An antibody that binds this anti-sigma factor antagonist, from the Bacteroidota/Chlorobiota group, has a mixed surface to complement. Nonpolar side chains lie across helices and loops, with acidic groups on one flank and basic groups on another. Covering the nonpolar area releases water, but any charge buried along with it needs a partner.

The target sequence is: MQFSEERTGKFYVLNVSGRLDASTSSSFEEKLTSIIDSGEKNILINFKELDYISSMGLRVLLQAAKKVKVSQGSISLCEMKDNILEVFDIAGFTQVFQIYKTYNDAVA

The starting antibody Fv is: VH: QVQLVQSGAEVKKPGASVKVSCKASGYTFTDYAMHWVRQAPGQGLEWMGEILPVFGNTNYNEKFKSRVTMTRDTSTSTVYMELSSLRSEDTAVYYCARYDSDNRDILWGQGTTVTVSS VL: DIQMTQSPSSLSASVGDRVTITCRASQGGDSTVAWYQQKPGKAPKLLIYSTSSRQTGVPSRFSGSGSGTDFTFTISSLQPEDIATYYCQQYRSLRKTFGQGTKLEIK

In silico complex, binder last:
């Protein structure tokens, strides 16, 4: 799992590649927690290169959404492949996150 | 073991309310949405709505929105579905269900029969 | 809400026959469909998800296809144990709408 970070508009952007499963969820949790603890309130996660997400990965996202909401912030998602978005739809999580189809839609 | 155990059968009169419980065990309750689906005798499946236990937020089928309330108790890992202003056509088996995205499988409760008769 | 219309409502076929059930969504777009088998007194069992993906342990005679508003479920060679009611469900939208069901019987 690889991360890259950038700032675009109001967003602190976290680009994620690879698989978000039991073996990678702790590094994702540490990265998100670090970003939130640094004071970032408007986080955009770019899933363009994410190939898989497990229930463990979803749990990390939910906890981060809960944590950032305490500081009046939010987590938005963009660029999900259809198989990833289906996981969110089935799990009932599409109401938790602002989801943009494309990166440009999010940052425009 | 992973399971959903629902409360027992109910017999109600028109105009009353019913509250069905669904207790989850064997998995992390707050990680998954819980759905409610009903099936009237001889009829098809009807999705009623869902609740996400971590935040308690709900999403209801428009047909039931004015009469249904879904709640949860995270301390007992239990979801509740309350349907008010019961009518005879609300006679059905009510199921709770959890989708497991890892295994692409659905865990169903055993069903709760609600009978509405005058 | 997206309505799912299944056809036929009932179907009678012989062992070994190819069985086809269709489901039409009232609105197009990025609909994805699941297919369930339900036997009397039992909760539904997922057979097909994401329109065409077979669930683990489901026999290869079961398949699904389709896109847009039109979806098809096929049993390539009907077996006696396939007597059941079959449901489609769309679940991509906020509403997880079921079709009305197709009752399958053996002649």
């Amino acid at each position: 799992m690889q991360f890259s970070e950038e700032r675009t508009g109001k967003f602190y952007v976290l680009n994620v590649s690879g698989r978000l499963d039991a073996s990678t969820s702790s590094s994702f949790e540490e990265k998100l927690t670090s970003i939130i603890d640094s004071g970032e309130k408007n986080i955009l996660i770019n899933f363009k290169e994410l190939d898989y997400i497990s229930s463990m990965g979803l749990r990390v996202l939910l906890q981060a959404a809960k944590k950032v909401k305490v500081s009046q912030g939010s987590i938005s998602l963009c660029e999900m492949k259809d198989n990833i978005l289906e996981v969110f739809d089935i799990a009932g999580f599409t109401q938790v996150f602002q989801i943009y189809k494309t990166y440009n839609d999010a940052v425009a | 073991q992973v399971q959903l155990v629902q409360s027992g059968a109910e017999v109600k009169k028109p105009g009353a309310s019913v509250k069905v419980s669904c207790k989850a065990s064997g998995y992390t309750f707050t990680d998954y949405a819980m759905h409610w689906v009903r099936q009237a005798p001889g009829q098809g499946l009807e999705w009623m709505g869902e609740i996400l236990p971590v935040f308690g937020n709900t999403n209801y089928n428009e047909k039931f929105k004015s009469r249904v309330t879904m709640t949860r108790d995270t301390s007992t890992s239990t979801v509740y579905m309350e349907l008010s202003s019961l009518r005879s056509e609300d006679t059905a088996v009510y199921y709770c269900a959890r989708y497991d995205s890892d295994n692409r499988d659905i865990l169903w409760g055993q069903g709760t029969t609600v009978t509405v008769s005058s | 809400d997206i309505q799912m219309t299944q056809s036929p409502s009932s179907l009678s076929a012989s062992v070994g026959d190819r069985v086809t059930i269709t489901c039409r969504a009232s609105q197009g777009g990025d609909s994805t469909v699941a297919w369930y088998q339900q036997k009397p007194g039992k909760a539904p069992k997922l057979l097909i998800y994401s329109t065409s993906s077979r669930q683990t342990g489901v026999p290869s005679r079961f398949s699904g296809s389709g896109s847009g508003t039109d979806f098809t479920f096929t049993i390539s060679s009907l077996q006696p144990e396939d007597i059941a009611t079959y449901y489609c469900q769309q679940y991509r939208s906020l509403r997880k709408t079921f079709g009305q069901g197709t009752k399958l019987e053996i002649k």

All structures here are modeled, and every effect on binding is a prediction drawn from them. Numbering is sequential along each chain. Antibody residues carry the prefix VH or VL; all others belong to the target. Each mutant is made from, and compared with, the best design so far, called the reference.

The first mutant combines VH Tyr99Ser and VL Arg92Lys. The tyrosine rests against Ile90, while the arginine forms salt bridges with Asp82 and Asp89 and touches Leu85. The pair is flagged for a predicted loss of affinity. No reliable pose emerges, so neither mutation can be singled out.

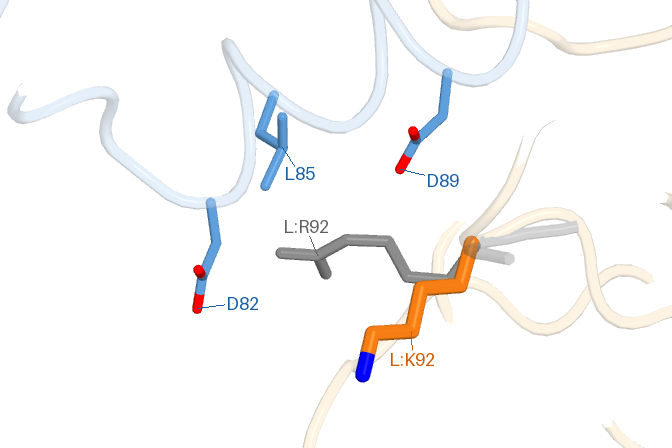
VL Arg92Lys, superposed on the reference pose near Asp82, Leu85 and Asp89, with the old side chain gray, the new one orange and target residues blue. These views use one predicted model apiece and draw its polar contacts as dashes; the description keeps to bonds found in a majority of the models.

VL Ser93Arg replaces a serine with no steady target contact. Introducing it increases predicted affinity, and the mutant becomes the reference. The arginine's backbone hydrogen-bonds to Asp89, and VH Asn57 now engages Gln95. Added positive charge probably suits this acidic flank, although the bond seen here uses the main chain.

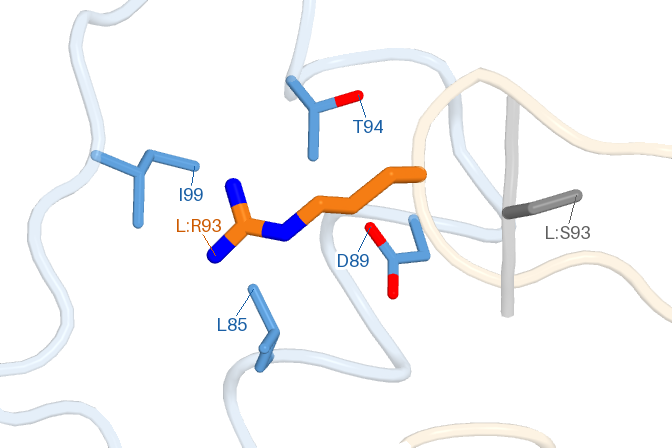
VL Ser93Arg with Leu85, Asp89 and Thr94.

VH Ser101Val and VL Thr32Arg alter residues that only graze the target, the serine at Ser55, Leu58 and Val87, the threonine at Glu86. The computed verdict is improvement, and both are carried forward. The valine packs against Leu58 and Ala91. The arginine bridges Asp82 and Asp89, while VL Arg92 gives up Asp89. Nonpolar burial and charge pairing could each contribute.

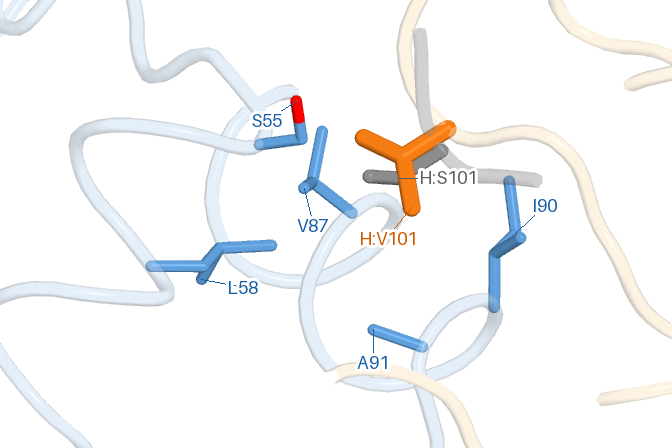
VH Ser101Val with Ser55, Leu58, Val87, Ile90 and Ala91.

Next come VH Thr58Glu, VL Arg32Tyr and VL Tyr91Val. The threonine skims Gln95, the arginine pairs with both aspartates, and the tyrosine hydrogen-bonds to Glu86 and touches Ile90. The models suggest no real difference, so the reference stands. The glutamate remains peripheral, the valine keeps only Ile90, and the new tyrosine hydrogen-bonds to Asp82 and lies against Leu85. Fresh contacts here and in VH may offset the lost salt bridges.

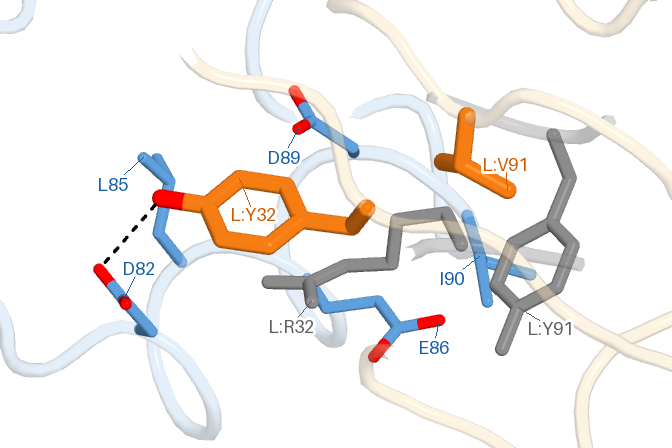
VL Arg32Tyr and VL Tyr91Val with Asp82, Leu85, Glu86, Asp89 and Ile90.

VH Asp31Ser removes a salt bridge to Arg59. Predicted affinity is essentially flat, and the aspartate stays. Serine still touches Arg59, which suggests that the charge pair adds little, as is common where water competes for both partners.

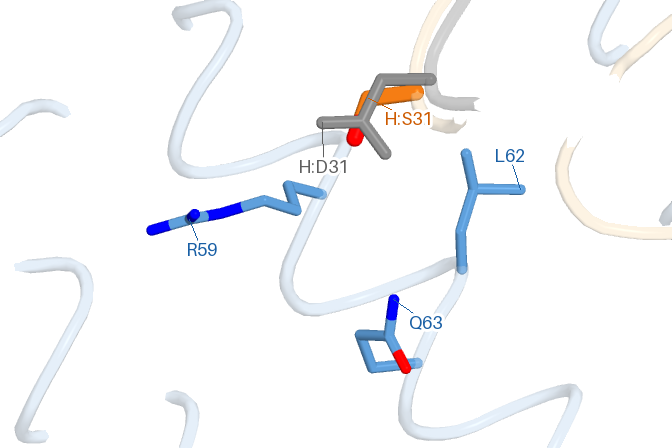
VH Asp31Ser with Arg59, Leu62 and Gln63.

VH Tyr99Arg exchanges the ring lying against Ile90. It is flagged for a predicted gain and enters the reference. Arginine preserves that contact, and VH Val101 and VH Arg104 also close on Ile90, although VH Asp31 loses its salt bridge. A long, flexible side chain may let the loop settle more closely.

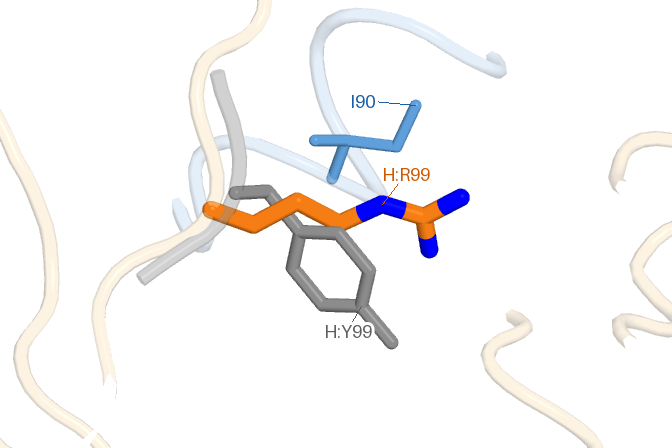
VH Tyr99Arg with Ile90.

VH Leu52Tyr, VH Arg104Leu and VL Arg32Ile are introduced together. The leucine contacts Phe93 and Val96, VH Arg104 pairs with Glu86, and VL Arg32 with Asp82 and Asp89. Modeled affinity falls sharply. The tyrosine hydrogen-bonds to the Gly92 backbone but leaves Phe93, and the aliphatic replacements pack without pairing any charge. Stripping partners from the acidic flank is a plausible cause, though the bulkier ring may share the blame.

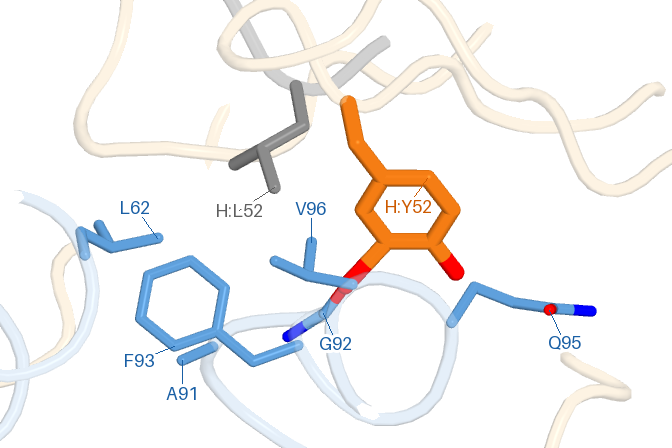
VH Leu52Tyr with Leu62, Gly92, Phe93, Gln95 and Val96.

VH Leu52Val, VH Val54Leu and VH Phe55Leu reshape a loop whose residues touch, respectively, Phe93 and Val96; Leu62; and Ala65, Lys66 and Val96. The predicted verdict is improvement, and the set is retained. VH Val52 adds Leu62 and Gln95, VH Leu54 extends to Gln63 and Lys66, and VH Leu55 keeps Lys66 and Val96. The VH Asp31 salt bridge also returns. Redistributing nonpolar volume appears to improve the fit of the loop as a whole.

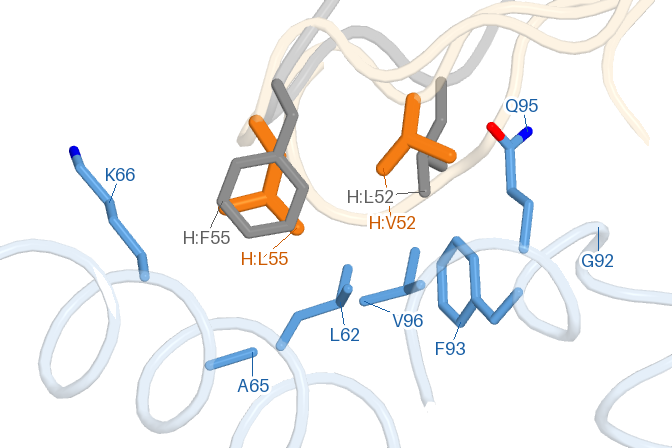
VH Leu52Val and VH Phe55Leu with Leu62, Ala65, Lys66, Phe93, Gln95 and Val96.

VH Thr58Val changes a residue whose backbone now hydrogen-bonds to Gln95. The likely effect on affinity is negligible, and threonine is kept. Valine makes the same bond, as befits an interaction that needs no side-chain hydroxyl.

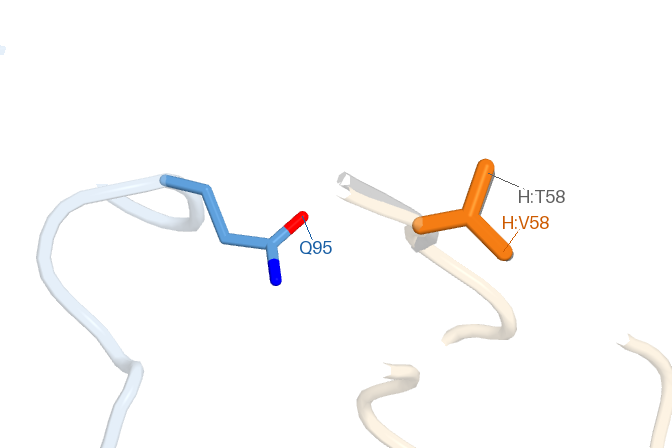
VH Thr58Val with Gln95.

VH Asn57Gly removes a side chain that now only brushes Lys69, Gln95 and Val96. Predicted affinity drops steeply. No dependable pose is found, and such light contacts do not explain the loss. Glycine may leave the loop too flexible.

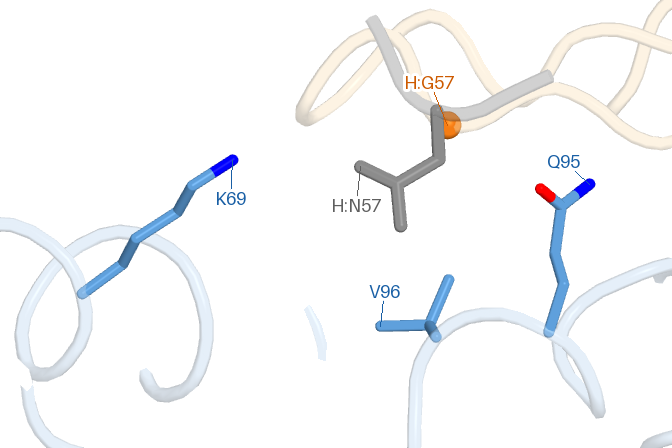
VH Asn57Gly, superposed on the reference pose near Lys69, Gln95 and Val96.

VH Ala33Leu accompanies VL Leu94Met. The alanine lies just within reach of Ala91, Gly92 and Phe93, and the original leucine rests on Gln95. The pair is flagged for a large predicted loss. The complex cannot be modeled with confidence, so crowding at VH position 33 is only a conjecture.

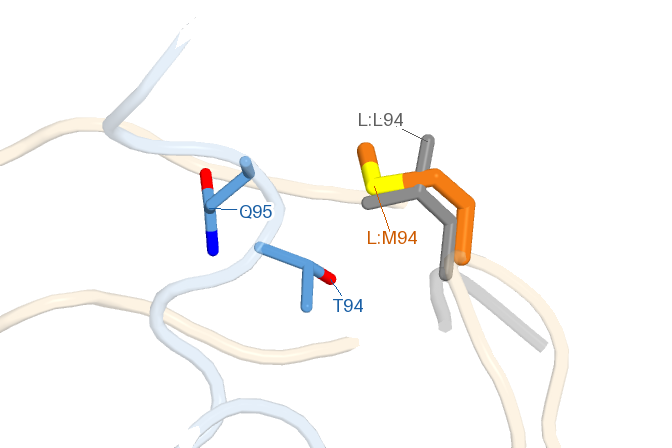
VL Leu94Met, superposed on the reference pose near Thr94 and Gln95.

VH Asp31Glu, VH Leu54Ile and VH Leu55Phe alter the partners of Arg59; of Leu62, Gln63 and Lys66; and of Lys66 and Val96. Introducing them greatly decreases computed affinity. Glutamate keeps the salt bridge and phenylalanine gains Ala65 and Lys69, but isoleucine retains only Leu62. Across the interface, VL Arg93 loses the salt bridge it has by now formed with Asp89. The reshaped loop may shift the whole antibody.

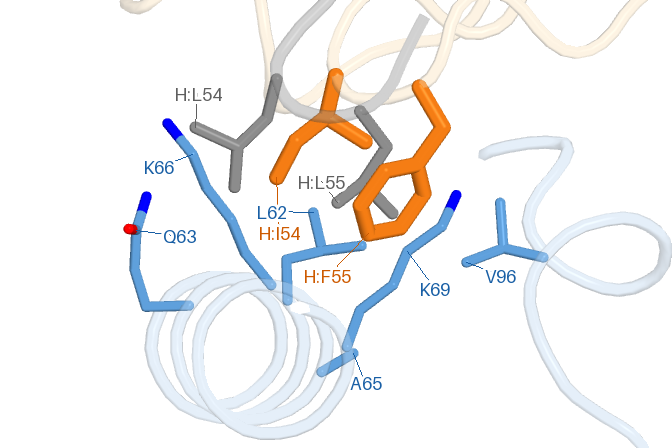
VH Leu54Ile and VH Leu55Phe with Leu62, Gln63, Ala65, Lys66, Lys69 and Val96.

VH Ala33Leu is then paired with VH Glu50Leu. Both original residues sit loosely near Gly92, the glutamate also near Gln95. The modeled verdict is severe impairment. Both leucines pack against the target's loop, but VH Val52 loses Phe93 and Gln95, and VH Leu55 loses Val96. The added nonpolar bulk seems to displace better contacts.

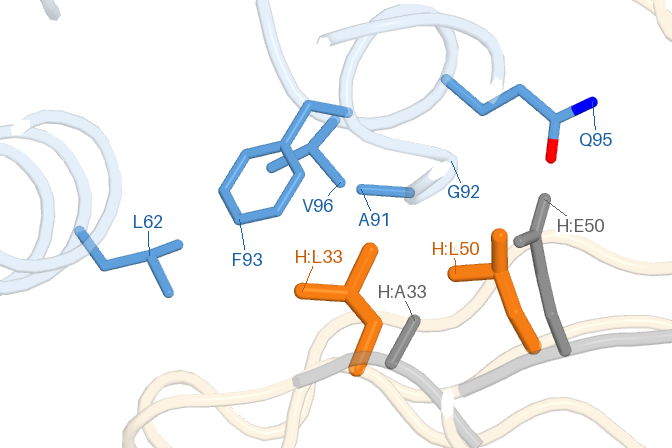
VH Ala33Leu and VH Glu50Leu with Gly92, Phe93, Gln95 and Val96.

VH Val101Phe enlarges a residue nestled among Ser55, Leu58, Ile90 and Ala91. The prediction reads as a loss of affinity. The ring keeps these neighbors and adds Val87, so the local contacts do not account for the result. The hollow may simply suit a smaller group.

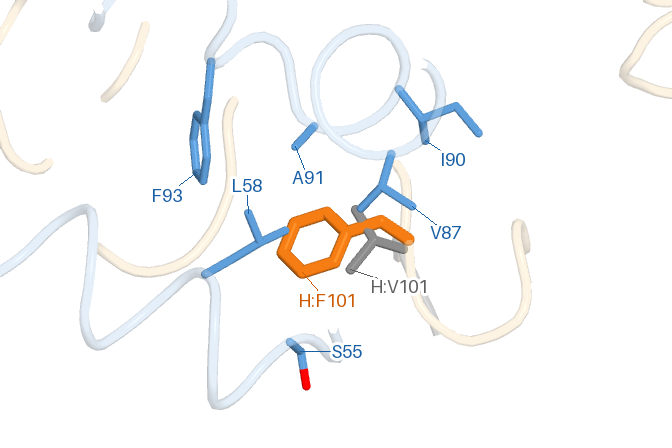
VH Val101Phe with Ser55, Leu58, Val87, Ile90 and Ala91.

VH Ala33Ile and VL Arg93Leu replace the alanine near Gly92 and an arginine that pairs with Asp89 and lies along Leu85 and Thr94. Predicted affinity is far down. Isoleucine contacts Ala91 and Gly92, while leucine keeps only the backbone hydrogen bonds to Asp89 and Thr94. Either crowding or the lost arginine contacts could be responsible.

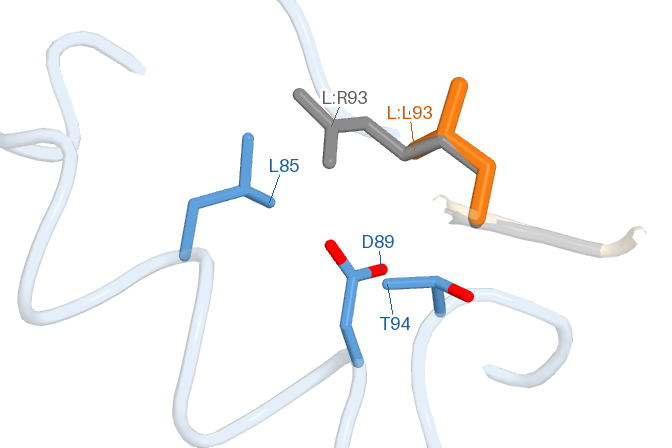
VL Arg93Leu with Leu85, Asp89 and Thr94.

VH Asp31Pro changes the partner of Arg59. It is flagged for a large predicted loss. Proline scarcely reaches Arg59, VH Val52 leaves Phe93, and VH Leu54 leaves Lys66. Since serine was tolerated here in an earlier reference, backbone constraint is a likelier cause than the missing charge.

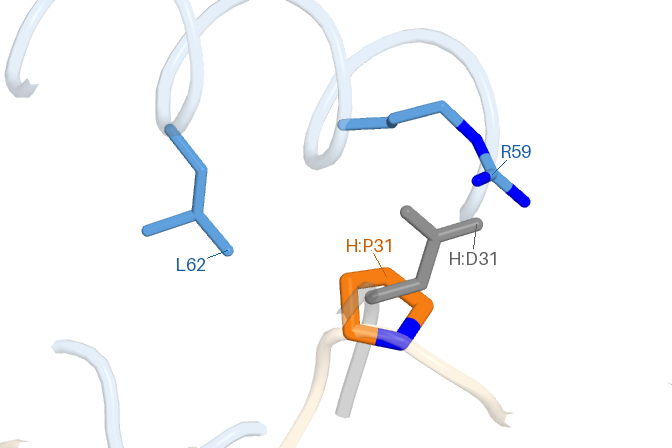
VH Asp31Pro with Arg59 and Leu62.

VH Ala33Trp changes only the alanine facing Ala91, Gly92 and Phe93. Introducing it sharply decreases predicted affinity. The antibody adopts a different pose, with the indole hydrogen-bonded to Ser55 and packed against Val87 and Ile90. The original arrangement apparently has no room for it.

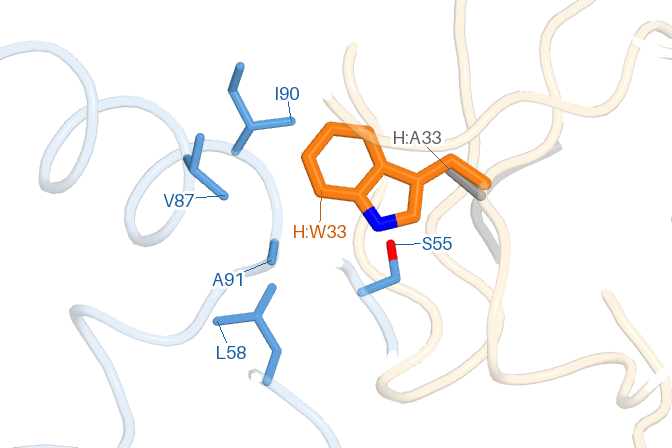
VH Ala33Trp with Ser55, Leu58, Val87, Ile90 and Ala91, the reference antibody superposed on the new pose.

The best design overall carries VH Leu52Val, VH Val54Leu, VH Phe55Leu, VH Tyr99Arg, VH Ser101Val, VL Thr32Arg and VL Ser93Arg. It has a confidently modeled interface and is predicted to bind far better than the starting antibody.

Its sequence is: VH: QVQLVQSGAEVKKPGASVKVSCKASGYTFTDYAMHWVRQAPGQGLEWMGEIVPLLGNTNYNEKFKSRVTMTRDTSTSTVYMELSSLRSEDTAVYYCARRDVDNRDILWGQGTTVTVSS VL: DIQMTQSPSSLSASVGDRVTITCRASQGGDSRVAWYQQKPGKAPKLLIYSTSSRQTGVPSRFSGSGSGTDFTFTISSLQPEDIATYYCQQYRRLRKTFGQGTKLEIK

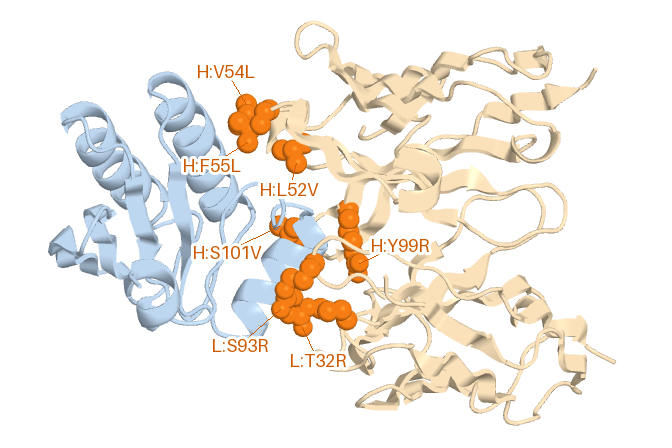
The final complex, with the target pale blue, the antibody pale orange and side chains that differ from the start shown as orange spheres.

The predictions favor modest aliphatic side chains over the target's nonpolar surface: valine at VH 52 and leucines at VH 54 and 55 around Leu62 and Val96, and valine at VH 101 against Leu58, Ile90 and Ala91. Arginine at VH 99 also packs against Ile90. For Asp82 and Asp89 they favor arginines at VL 32 and 93, though a mutant with tyrosine at VL 32 fares comparably. Hydrogen bonds from VH Asp102 to Ser55, and from VL Ser50 and VL Tyr91 to Glu86, complete the modeled interface. The charge at VH 31 and the hydroxyl at VH 58 appear dispensable.

The models argue against enlarging VH Ala33, which accompanies a large predicted loss each time, and against phenylalanine at VH 101, proline at VH 31 and glycine at VH 57. They also disfavor combinations that trade the arginines facing the acidic flank for aliphatic residues.